A Helical Minibinder against a Mycoplasmatota COF Family HAD-like Hydrolase

A binder that spans both greasy and charged surface must bury the one without stranding the other away from water. This site on a COF family haloacid dehalogenase (HAD)-like hydrolase from Mycoplasmatota posed that problem, with aliphatic and aromatic side chains on a helix and on strands, bordered by loops rich in lysine, serine and aspartate. The binder had 78 residues, arranged as two helices joined by a loop.

Target sequence: MDKIIKKPKIIFIDLDGTSLDIKDSSHSNFSLENINAIEEVSKEIPIIVSTGRGYNSETLRILKTINAKNFILWNGAKIFIDNKEVVSKKIDEQVLHNLLLDISKSKVLGILNSDLKKSFTNSIIFKIIDVFKGFKNNDNYLNTVPFDTFKVLVFAISKRKLSKLKAEWSEKYKGVLQIAFCGKQNSIIEITSVTASKGISEKEYCEMFGIDPENAMHIGDSMNDASAKNMLGTVVAMKNSSDLFKDIADIVLDFDYKNAGLAKFIRQFVNSKK

Starting binder: MSKRERELIEEYKKLEDIARDLRYEIRLTKGLIKVLKKDMPNSGDRKRILKQARAHLKELKGLYRMVRKRMREIEREL

Folding the sequences together gives this model.
């Protein structure tokens, strides 16, 4: 131990690039060593998953592996306590309506909540449904969306068109939506509520449980973890973190996420033979 | 021109619009698959969308074949 690191009262952990250290061709998993470390440390210090992943069967499978009942999804847009949703920061319904009008006019693909079954290329989809299959209620997302929306992905064949839309929509929705490119070549636009961040929701979680956020730690690897800076007392970057996130973090680990890097770090806070 | 012939022509024109829209949707879905495979970092949500996009593409191609088959049937009757 080259540095003295203050023992936190709560630890928030990212999944991808931080705690999910085993990958096969289809799935990401915790190693047994990370599972055991999370179990051991959580007896003394709450460990809360805070992930960009949404609410779906794969996310729930991952959370069940570590018996997580309290967790934060959608980059802070949802907080779950005892497997029950207690905070939801959806895209405002009127804002979403206006965005779907813009998507419709632009003839681009919108994907709601990372589920292609909830895709929105409305004019094409309705024509197909009308001729070959009756949709029960002929879902018209331009009129109403029958579910809360936390993320909209936008794809277009033309990268130039996508860049133009990103610039136009960033100005139009300033202060209400977060609009960013994702992918190495700016191939998809990701759109979320401006109020959804890991840092904001982790601070809220601390406040719900009477924990001073100054005594909280966040461990992650990428810029969506950067929102914890100035919200929590300690932000920790894995060795594999982006250079931008390393510059922001309070601590940069010598551990890559692979081979149970998380376990190697968090065990110091418990079971040290006092 | 008979009533039936008018109805077949109307159906054919509607199918032409649907075929054009299906071709575009197929292009869009192929492009999305390419981007998800090559340009996106690892993500569980990305992997899920990719699986769905491949299934969607298969279904769209099937629908396109059905539309083209019906269009050729009408062409032979007119």
């Amino acid at each position: 131990m080259d540095k003295i690191i203050k023992k936190p009262k709560i630890i928030f952990i990212d999944l991808d690039g931080t705690s999910l250290d085993i990958k096969d061709s289809s799935h990401s998993n915790f190693s047994l060593e990370n599972i055991n470390a999370i179990e051991e440390v959580s007896k003394e210090i709450p460990i809360i998953v805070s992930t960009g992943r949404g609410y779906n069967s794969e996310t729930l499978r991952i959370l069940k592996t570590i018996n997580a009942k309290n967790f934060i999804l959608w980059n802070g847009a949802k907080i779950f306590i005892d497997n029950k949703e207690v905070v939801s920061k959806k895209i405002d319904e009127q804002v979403l309506h206006n965005l779907l009008l813009d998507i419709s006019k632009s003839k681009v693909l919108g994907i709601l909540n990372s589920d292609l079954k909830k895709s929105f290329t409305n004019s094409i989809i309705f024509k197909i449904i009308d001729v070959f299959k009756g949709f029960k209620n002929n879902d018209n997302y331009l009129n109403t969306v029958p579910f809360d929306t936390f993320k909209v992905l936008v794809f277009a064949i033309s990268k130039r068109k996508l860049s133009k839309l990103k610039a136009e929509w960033s100005e139009k929705y300033k202060g209400v939506l977060q609009i960013a490119f994702c992918g190495k070549q700016n191939s998809i636009i990701e759109i979320t509520s401006v109020t959804a961040s890991k840092g904001i929701s982790e601070k809220e979680y601390c406040e719900m449980f009477g924990i001073d956020p100054e005594n909280a730690m966040h461990i992650g690897d990428s810029m969506n973890d950067a929102s914890a800076k100035n919200m929590l007392g300690t932000v920790v970057a894995m060795k594999n973190s982006s250079d931008l996130f390393k510059d922001i973090a309070d601590i940069v680990l010598d551990f890559d996420y692979k081979n149970a890097g998380l376990a190697k770090f968090i065990r110091q806070f418990v079971n040290s033979k006092k | 021109m008979s009533k039936r012939e008018r109805e077949l022509i109307e159906e054919y024109k509607k199918l032409e619009d649907i075929a054009r829209d299906l071709r575009y949707e197929i292009r869009l879905t192929k492009g999305l698959i390419k981007v998800l495979k090559k340009d996106m970092p690892n993500s569980g949500d990305r992997k899920r969308i990719l699986k769905q996009a491949r299934a969607h593409l298969k279904e769209l191609k099937g629908l396109y074949r059905m539309v083209r088959k019906r269009m050729r049937e009408i062409e032979r009757e007119l």

The structures and binding effects described here came from prediction, and are plausible estimates rather than measurements. Each mutant was made from the best binder so far, called the template, and compared with it. All mutations were in the binder.

1. Glu59→Trp + Leu63→Phe altered the second helix, where Glu59 had no lasting partner and Leu63 rested on target Ile128. Predicted affinity was essentially unchanged, and the starting binder remained the template. Trp59 reached target Ile129 and Lys133, but Phe63 made no persistent contact and binder Val67 left target Phe132. The gains and losses may have cancelled.

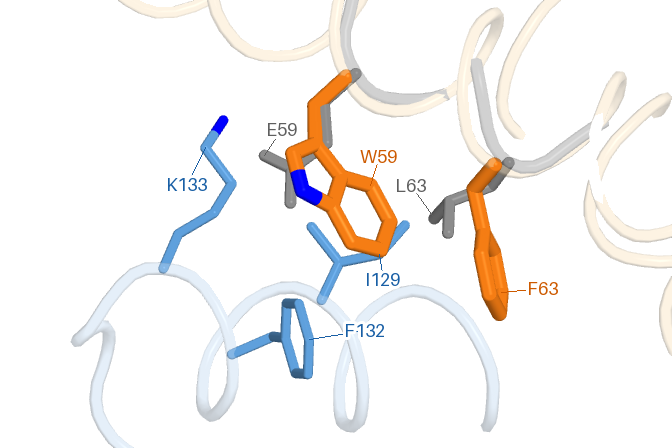
Glu59→Trp + Leu63→Phe near target Ile129, Phe132 and Lys133, with the old binder overlaid on the new pose, old side chains gray, new ones orange and target residues blue. The close-ups each come from a single predicted structure, whose polar contacts are dashed; the text goes by what most predictions agree on, which may be fewer bonds.

2. Ala53→Tyr enlarged a second-helix residue that only grazed target Leu116. The calculation strongly disfavored the mutant, which was dropped. No reliable bound pose emerged, so the cause could only be inferred: a space that accommodated a methyl group probably had no room for a phenol ring.

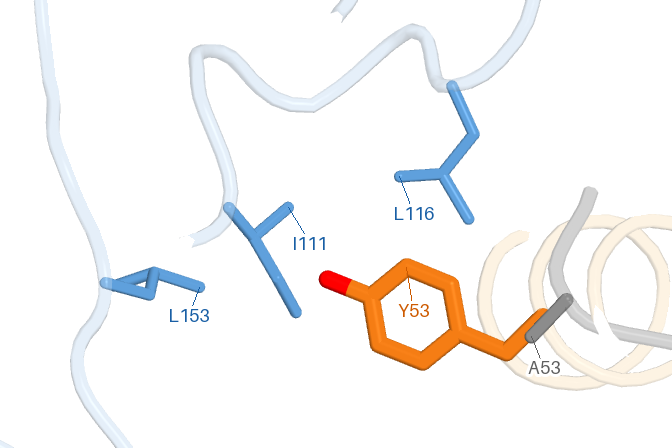
Ala53→Tyr with target Ile111, Leu116 and Leu153.

3. Asp39→Trp + Arg48→Gln replaced two charged residues. Asp39, in the loop, lay against target Gln185 and hydrogen-bonded to target Ser187 and, backbone to backbone, Lys184; Arg48, in the second helix, formed a salt bridge with target Asp115. The mutant was predicted to bind far worse and was discarded. It could not be placed with confidence. Lost polar pairing or the bulk of the indole might have been responsible, but the mutations were not tested separately.

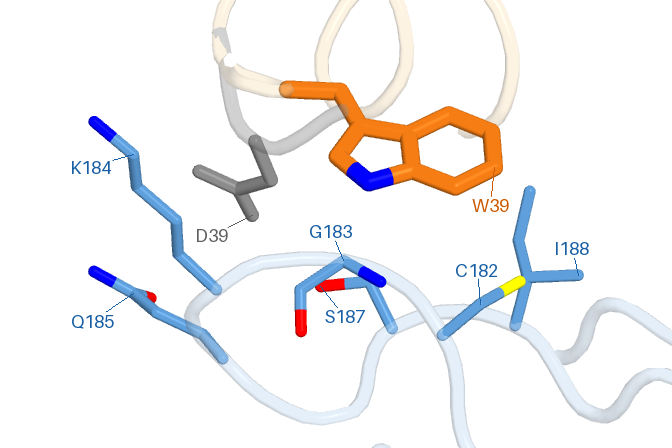
Asp39→Trp, with the mutant overlaid on the template's pose, beside target Lys184, Gln185 and Ser187.

4. In Arg27→Met + Met40→Lys, the original first-helix arginine touched target Ile157 and the loop methionine touched target Ile188. Predicted affinity hardly moved, and the template stood. Met27 kept the Ile157 contact, suggesting that a hydrocarbon stretch sufficed there. Lys40 found no regular partner and several other contacts lapsed, with little apparent net cost.

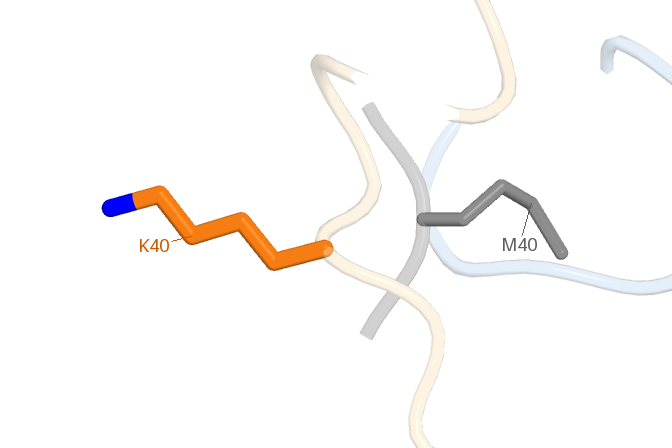
Met40→Lys, with the old binder overlaid on the new pose and no target residue near enough to draw.

5. Arg46→Phe changed a residue early in the second helix that had no consistent contact with the target. Predicted affinity increased, and this mutant became the template. The ring settled against target Leu153, Cys182 and Ile188. These nonpolar side chains offered little to a guanidinium group, and covering them with phenylalanine probably accounted for the gain.

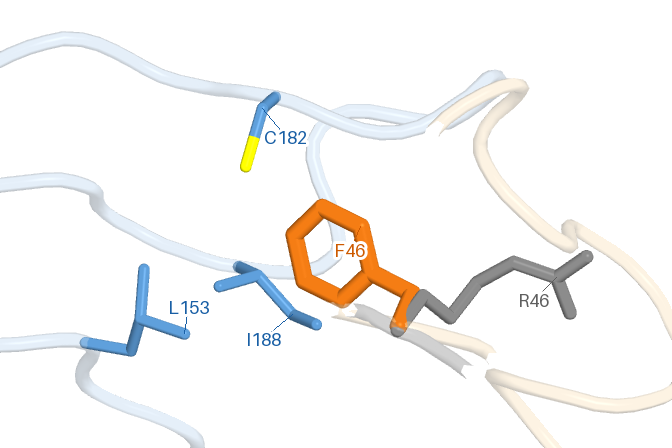
Arg46→Phe with target Leu153, Cys182 and Ile188.

6. Leu32→Gln put an amide where a first-helix leucine had leaned on target Phe155. This mutant was predicted to bind worse and was set aside. Gln32 touched both Leu109 and Phe155 of the target, while binder Leu28 slipped off Phe155. Despite new contacts elsewhere, the amide probably gave up water without receiving hydrogen bonds in return.

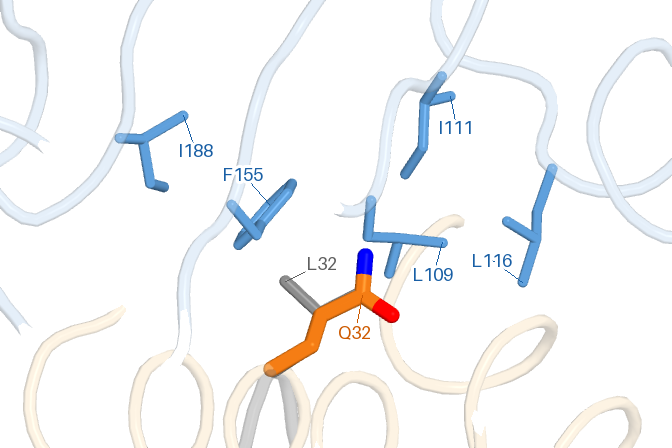
Leu32→Gln among target Leu109, Ile111, Phe155 and Ile188.

7. Lys38→Gln + Asn42→Ser involved two residues in glancing contact: Lys38, at the end of the first helix, with target Lys184, and Asn42, in the loop, with target Asp16, Gly17, Lys23 and Tyr257. The calculation was indifferent, so neither mutation was kept. Ser42 hydrogen-bonded to target Lys23, while Gln38 had no stable partner. The new bond may merely have replaced one to water.

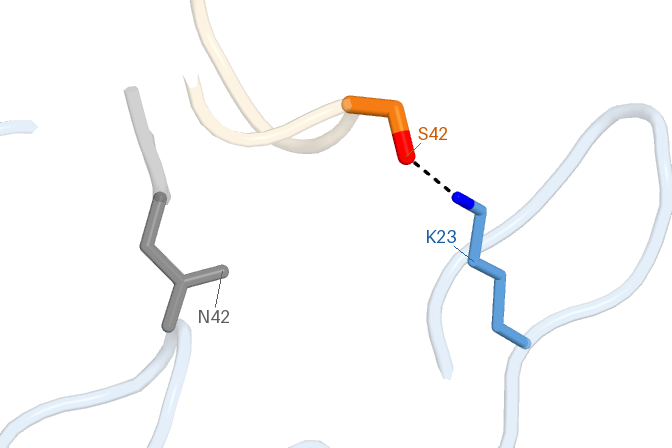
Asn42→Ser and target Lys23, with the old binder overlaid on the new pose.

8. Leu32→Arg introduced a long, charged side chain in place of the leucine lying against target Phe155. Predicted affinity decreased sharply, and leucine stayed. No trustworthy pose was found. As with glutamine, the likely difficulty was a polar group in nonpolar surroundings, here aggravated by a full charge.

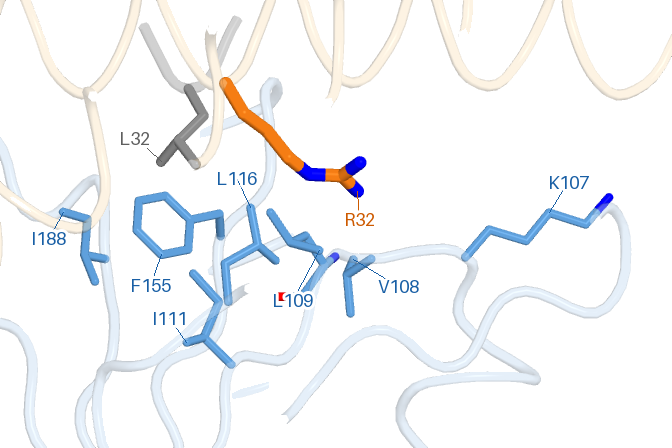
Leu32→Arg with target Leu109, Ile111, Phe155 and Ile188.

9. Asp21→Glu lengthened a first-helix acid that, in this template, just brushed target Ile124. The mutant was predicted to bind about as well and was not adopted. Glu21 lay along target Ile124 and Lys127 and formed a salt bridge with the lysine. Such ion pairs often contribute little when exposed to water, and aspartate had already made this one in the starting complex.

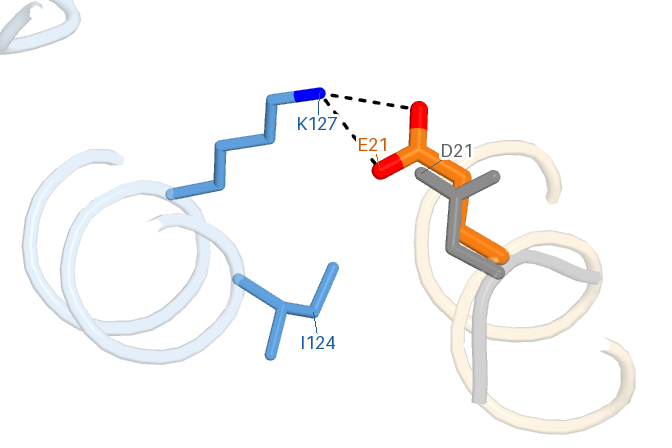
Asp21→Glu with target Ile124 and Lys127.

10. Glu25→Ser shortened a first-helix residue that had only a marginal contact with target Thr121. No appreciable change in affinity was predicted, and the template was retained. Ser25 did not engage the target, which suggested that the glutamate had contributed little.

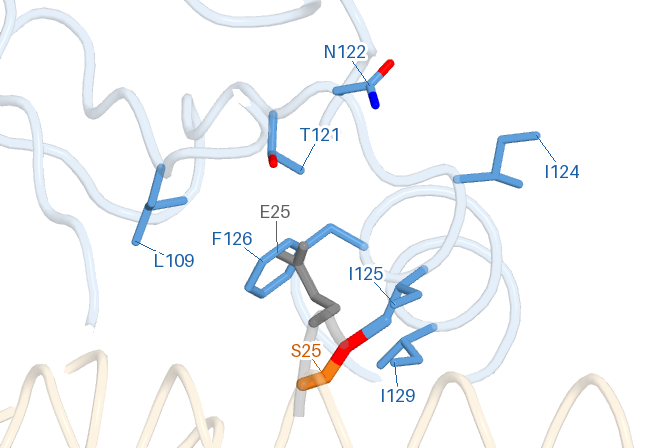
Glu25→Ser near target Thr121, Asn122, Ile124 and Ile125.

11. Lys14→Asn removed a charge from a first-helix position without a regular target partner. The calculation neither favored nor disfavored it, and lysine stayed. Asn14 was equally unengaged. Elsewhere, binder Lys47 hydrogen-bonded to the backbone of target Ser26 and binder Leu63 met target Ile128, without evident benefit.

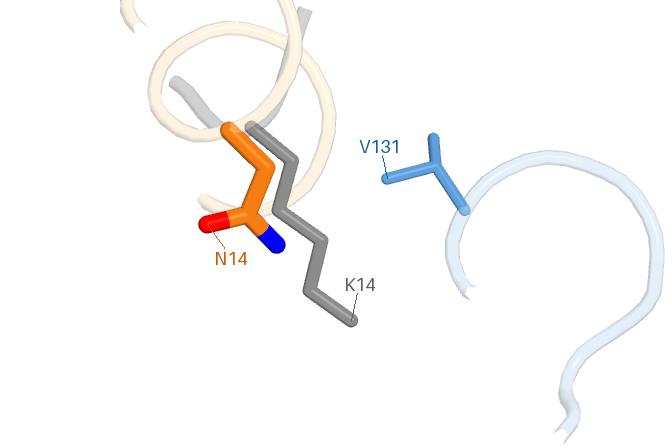
Lys14→Asn beside target Val131.

12. Asp21→Tyr + Phe46→Lys exchanged an acid that skimmed target Ile124 and the ring that covered target Leu153, Cys182 and Ile188. Predicted affinity fell steeply, and both mutations were rejected. Tyr21 rested on Ile124, but Lys46, like the original arginine, held no lasting contact. Uncovering the nonpolar patch was the likeliest cause, although the tyrosine may have shared in the loss.

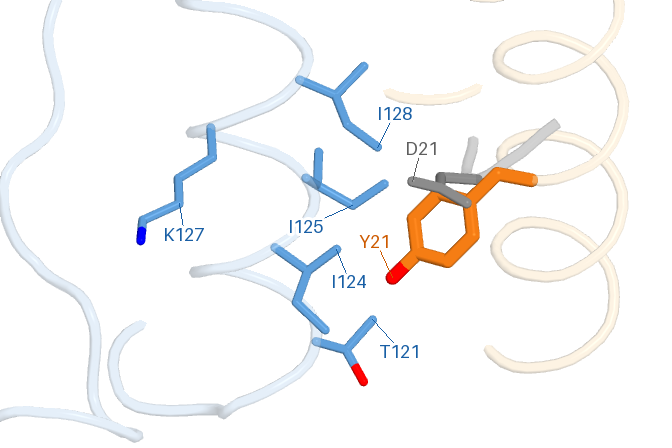
Asp21→Tyr with target Ile124, Lys127 and Ile128.

13. Ile18→Thr made a first-helix residue lying on target Ile128 smaller and more polar. Predicted binding stayed about level, leaving the template in place. Thr18 preserved the contact, perhaps because it retained a branched shape and a methyl group. Binder Asp45 also gained a hydrogen bond to the backbone of target Gly54.

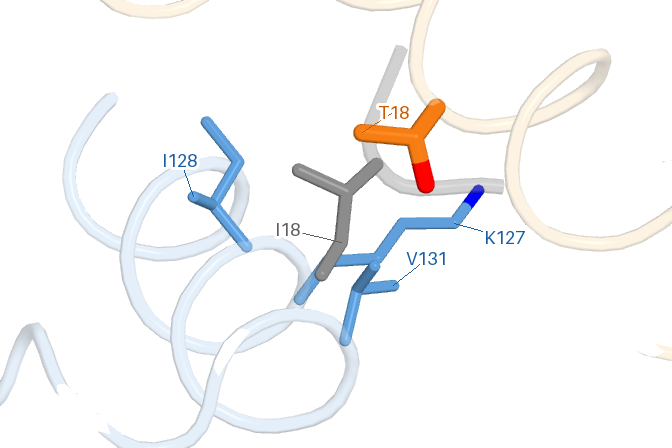
Ile18→Thr with target Lys127, Ile128 and Val131.

14. Tyr24→Leu + Leu63→Tyr altered both helices. Tyr24 had touched target Ile157 and hydrogen-bonded to the backbone of target Lys107, while Leu63 had no dependable contact in this template. The pair was favored by the calculation and became the new template. Leu24 lay against target Lys107 and Tyr63 against target Ile128. Binder Leu15 now reached target Val131 and Phe132, and binder Leu28 reached target Val108, although binder Asp39 lost its bond to target Ser187. Broader nonpolar burial may have outweighed the lost hydrogen bonds, but neither mutation could be credited alone.

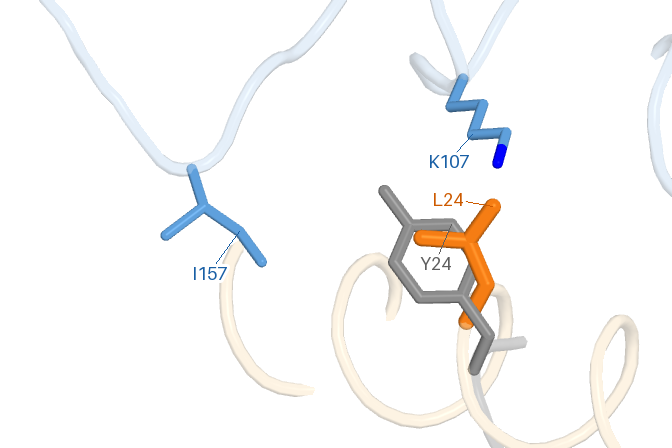
Tyr24→Leu with target Lys107 and Ile157.

15. Leu32→Asn + Asp45→Glu replaced the leucine resting on target Leu109 and Phe155, together with a second-helix aspartate hydrogen-bonded to target Ser114. Predicted affinity decreased, and the mutant was not carried forward. Glu45 kept the Ser114 bond and added a salt bridge to target Lys151, whereas Asn32 retained only Phe155. Other contacts shifted, with binder Glu25 leaving target Thr121. Another amide at position 32 was the probable liability, though the effect of Glu45 was not isolated.

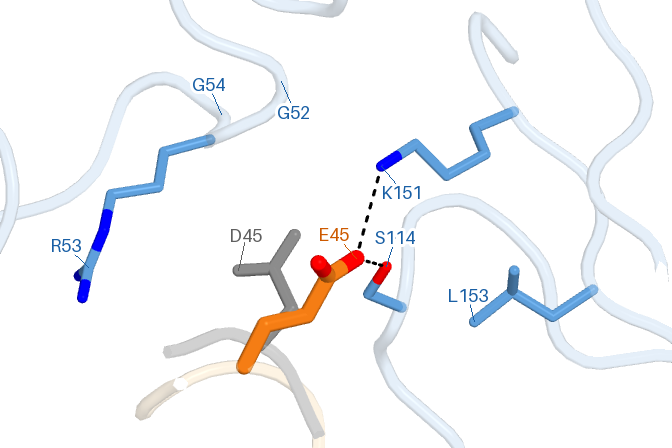
Asp45→Glu with target Arg53, Ser114 and Lys151.

16. Leu32→Tyr + Ile49→Tyr placed aromatic rings where leucine met target Leu109 and Phe155 and a second-helix isoleucine met target Ser114. The calculation disfavored the pair, and the template was kept. Tyr32 extended its reach to target Ile111 and Ile188, and Tyr49 hydrogen-bonded to Ser114. However, binder Pro41 left target Cys182 and Gly183, and binder Asn42 left target Asp16. The added bulk of either ring may have displaced the loop.

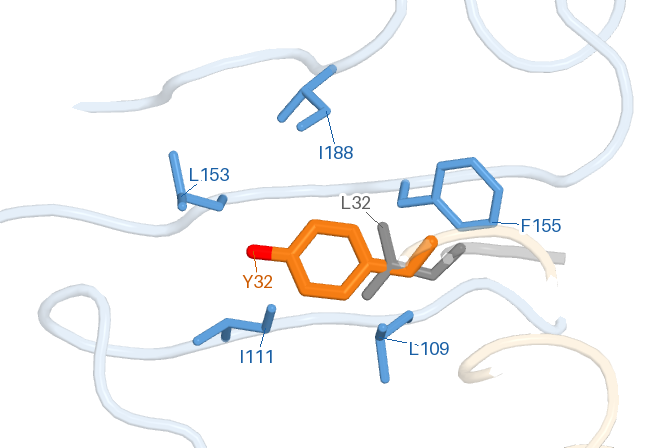
Leu32→Tyr among target Leu109, Ile111, Leu153, Phe155 and Ile188.

The best design overall was mutant 14, carrying Arg46→Phe + Tyr24→Leu + Leu63→Tyr. It was predicted to bind far better than the starting binder, and its interface was modelled with confidence.

Final binder: MSKRERELIEEYKKLEDIARDLRLEIRLTKGLIKVLKKDMPNSGDFKRILKQARAHLKELKGYYRMVRKRMREIEREL

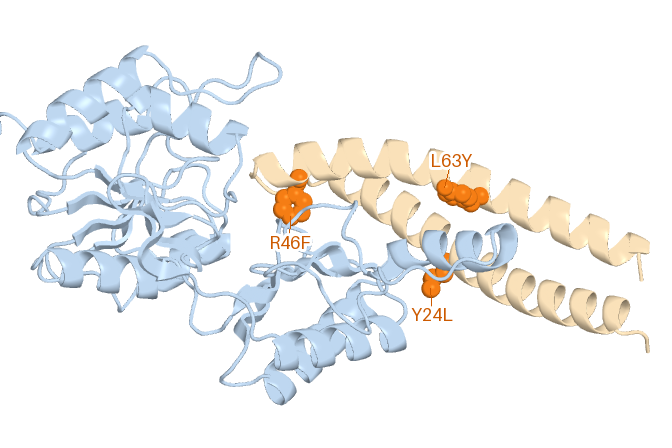
The final complex, with the target pale blue, the binder pale orange and the side chains that differ from the start shown as orange spheres.

For this target, the predictions favored well-fitted nonpolar side chains on nonpolar surfaces. The clearest cases were phenylalanine at binder position 46, over target Leu153, Cys182 and Ile188, and leucine at 32, beside binder Leu28 on target Leu109 and Phe155. Leu24 and Tyr63 were favored as a pair, with the tyrosine joining binder Leu15, Ile18, Leu22 and Met66 along the target helix bearing Ile124, Ile128, Val131 and Phe132. Binder Asp39, Asp45, Arg48 and Gln52 supplied hydrogen bonds to target loops, although their individual worth was not established.

The calculation argued against amides or a positive charge at binder position 32, a basic residue at 46 and a large ring at 53. It also disfavored paired tyrosines at 32 and 49 and the joint replacement of Asp39 and Arg48. Positions 14, 18, 21, 25, 38 and 42 tolerated modest polar substitutions, but an added hydrogen bond or salt bridge there brought no clear increase in predicted affinity.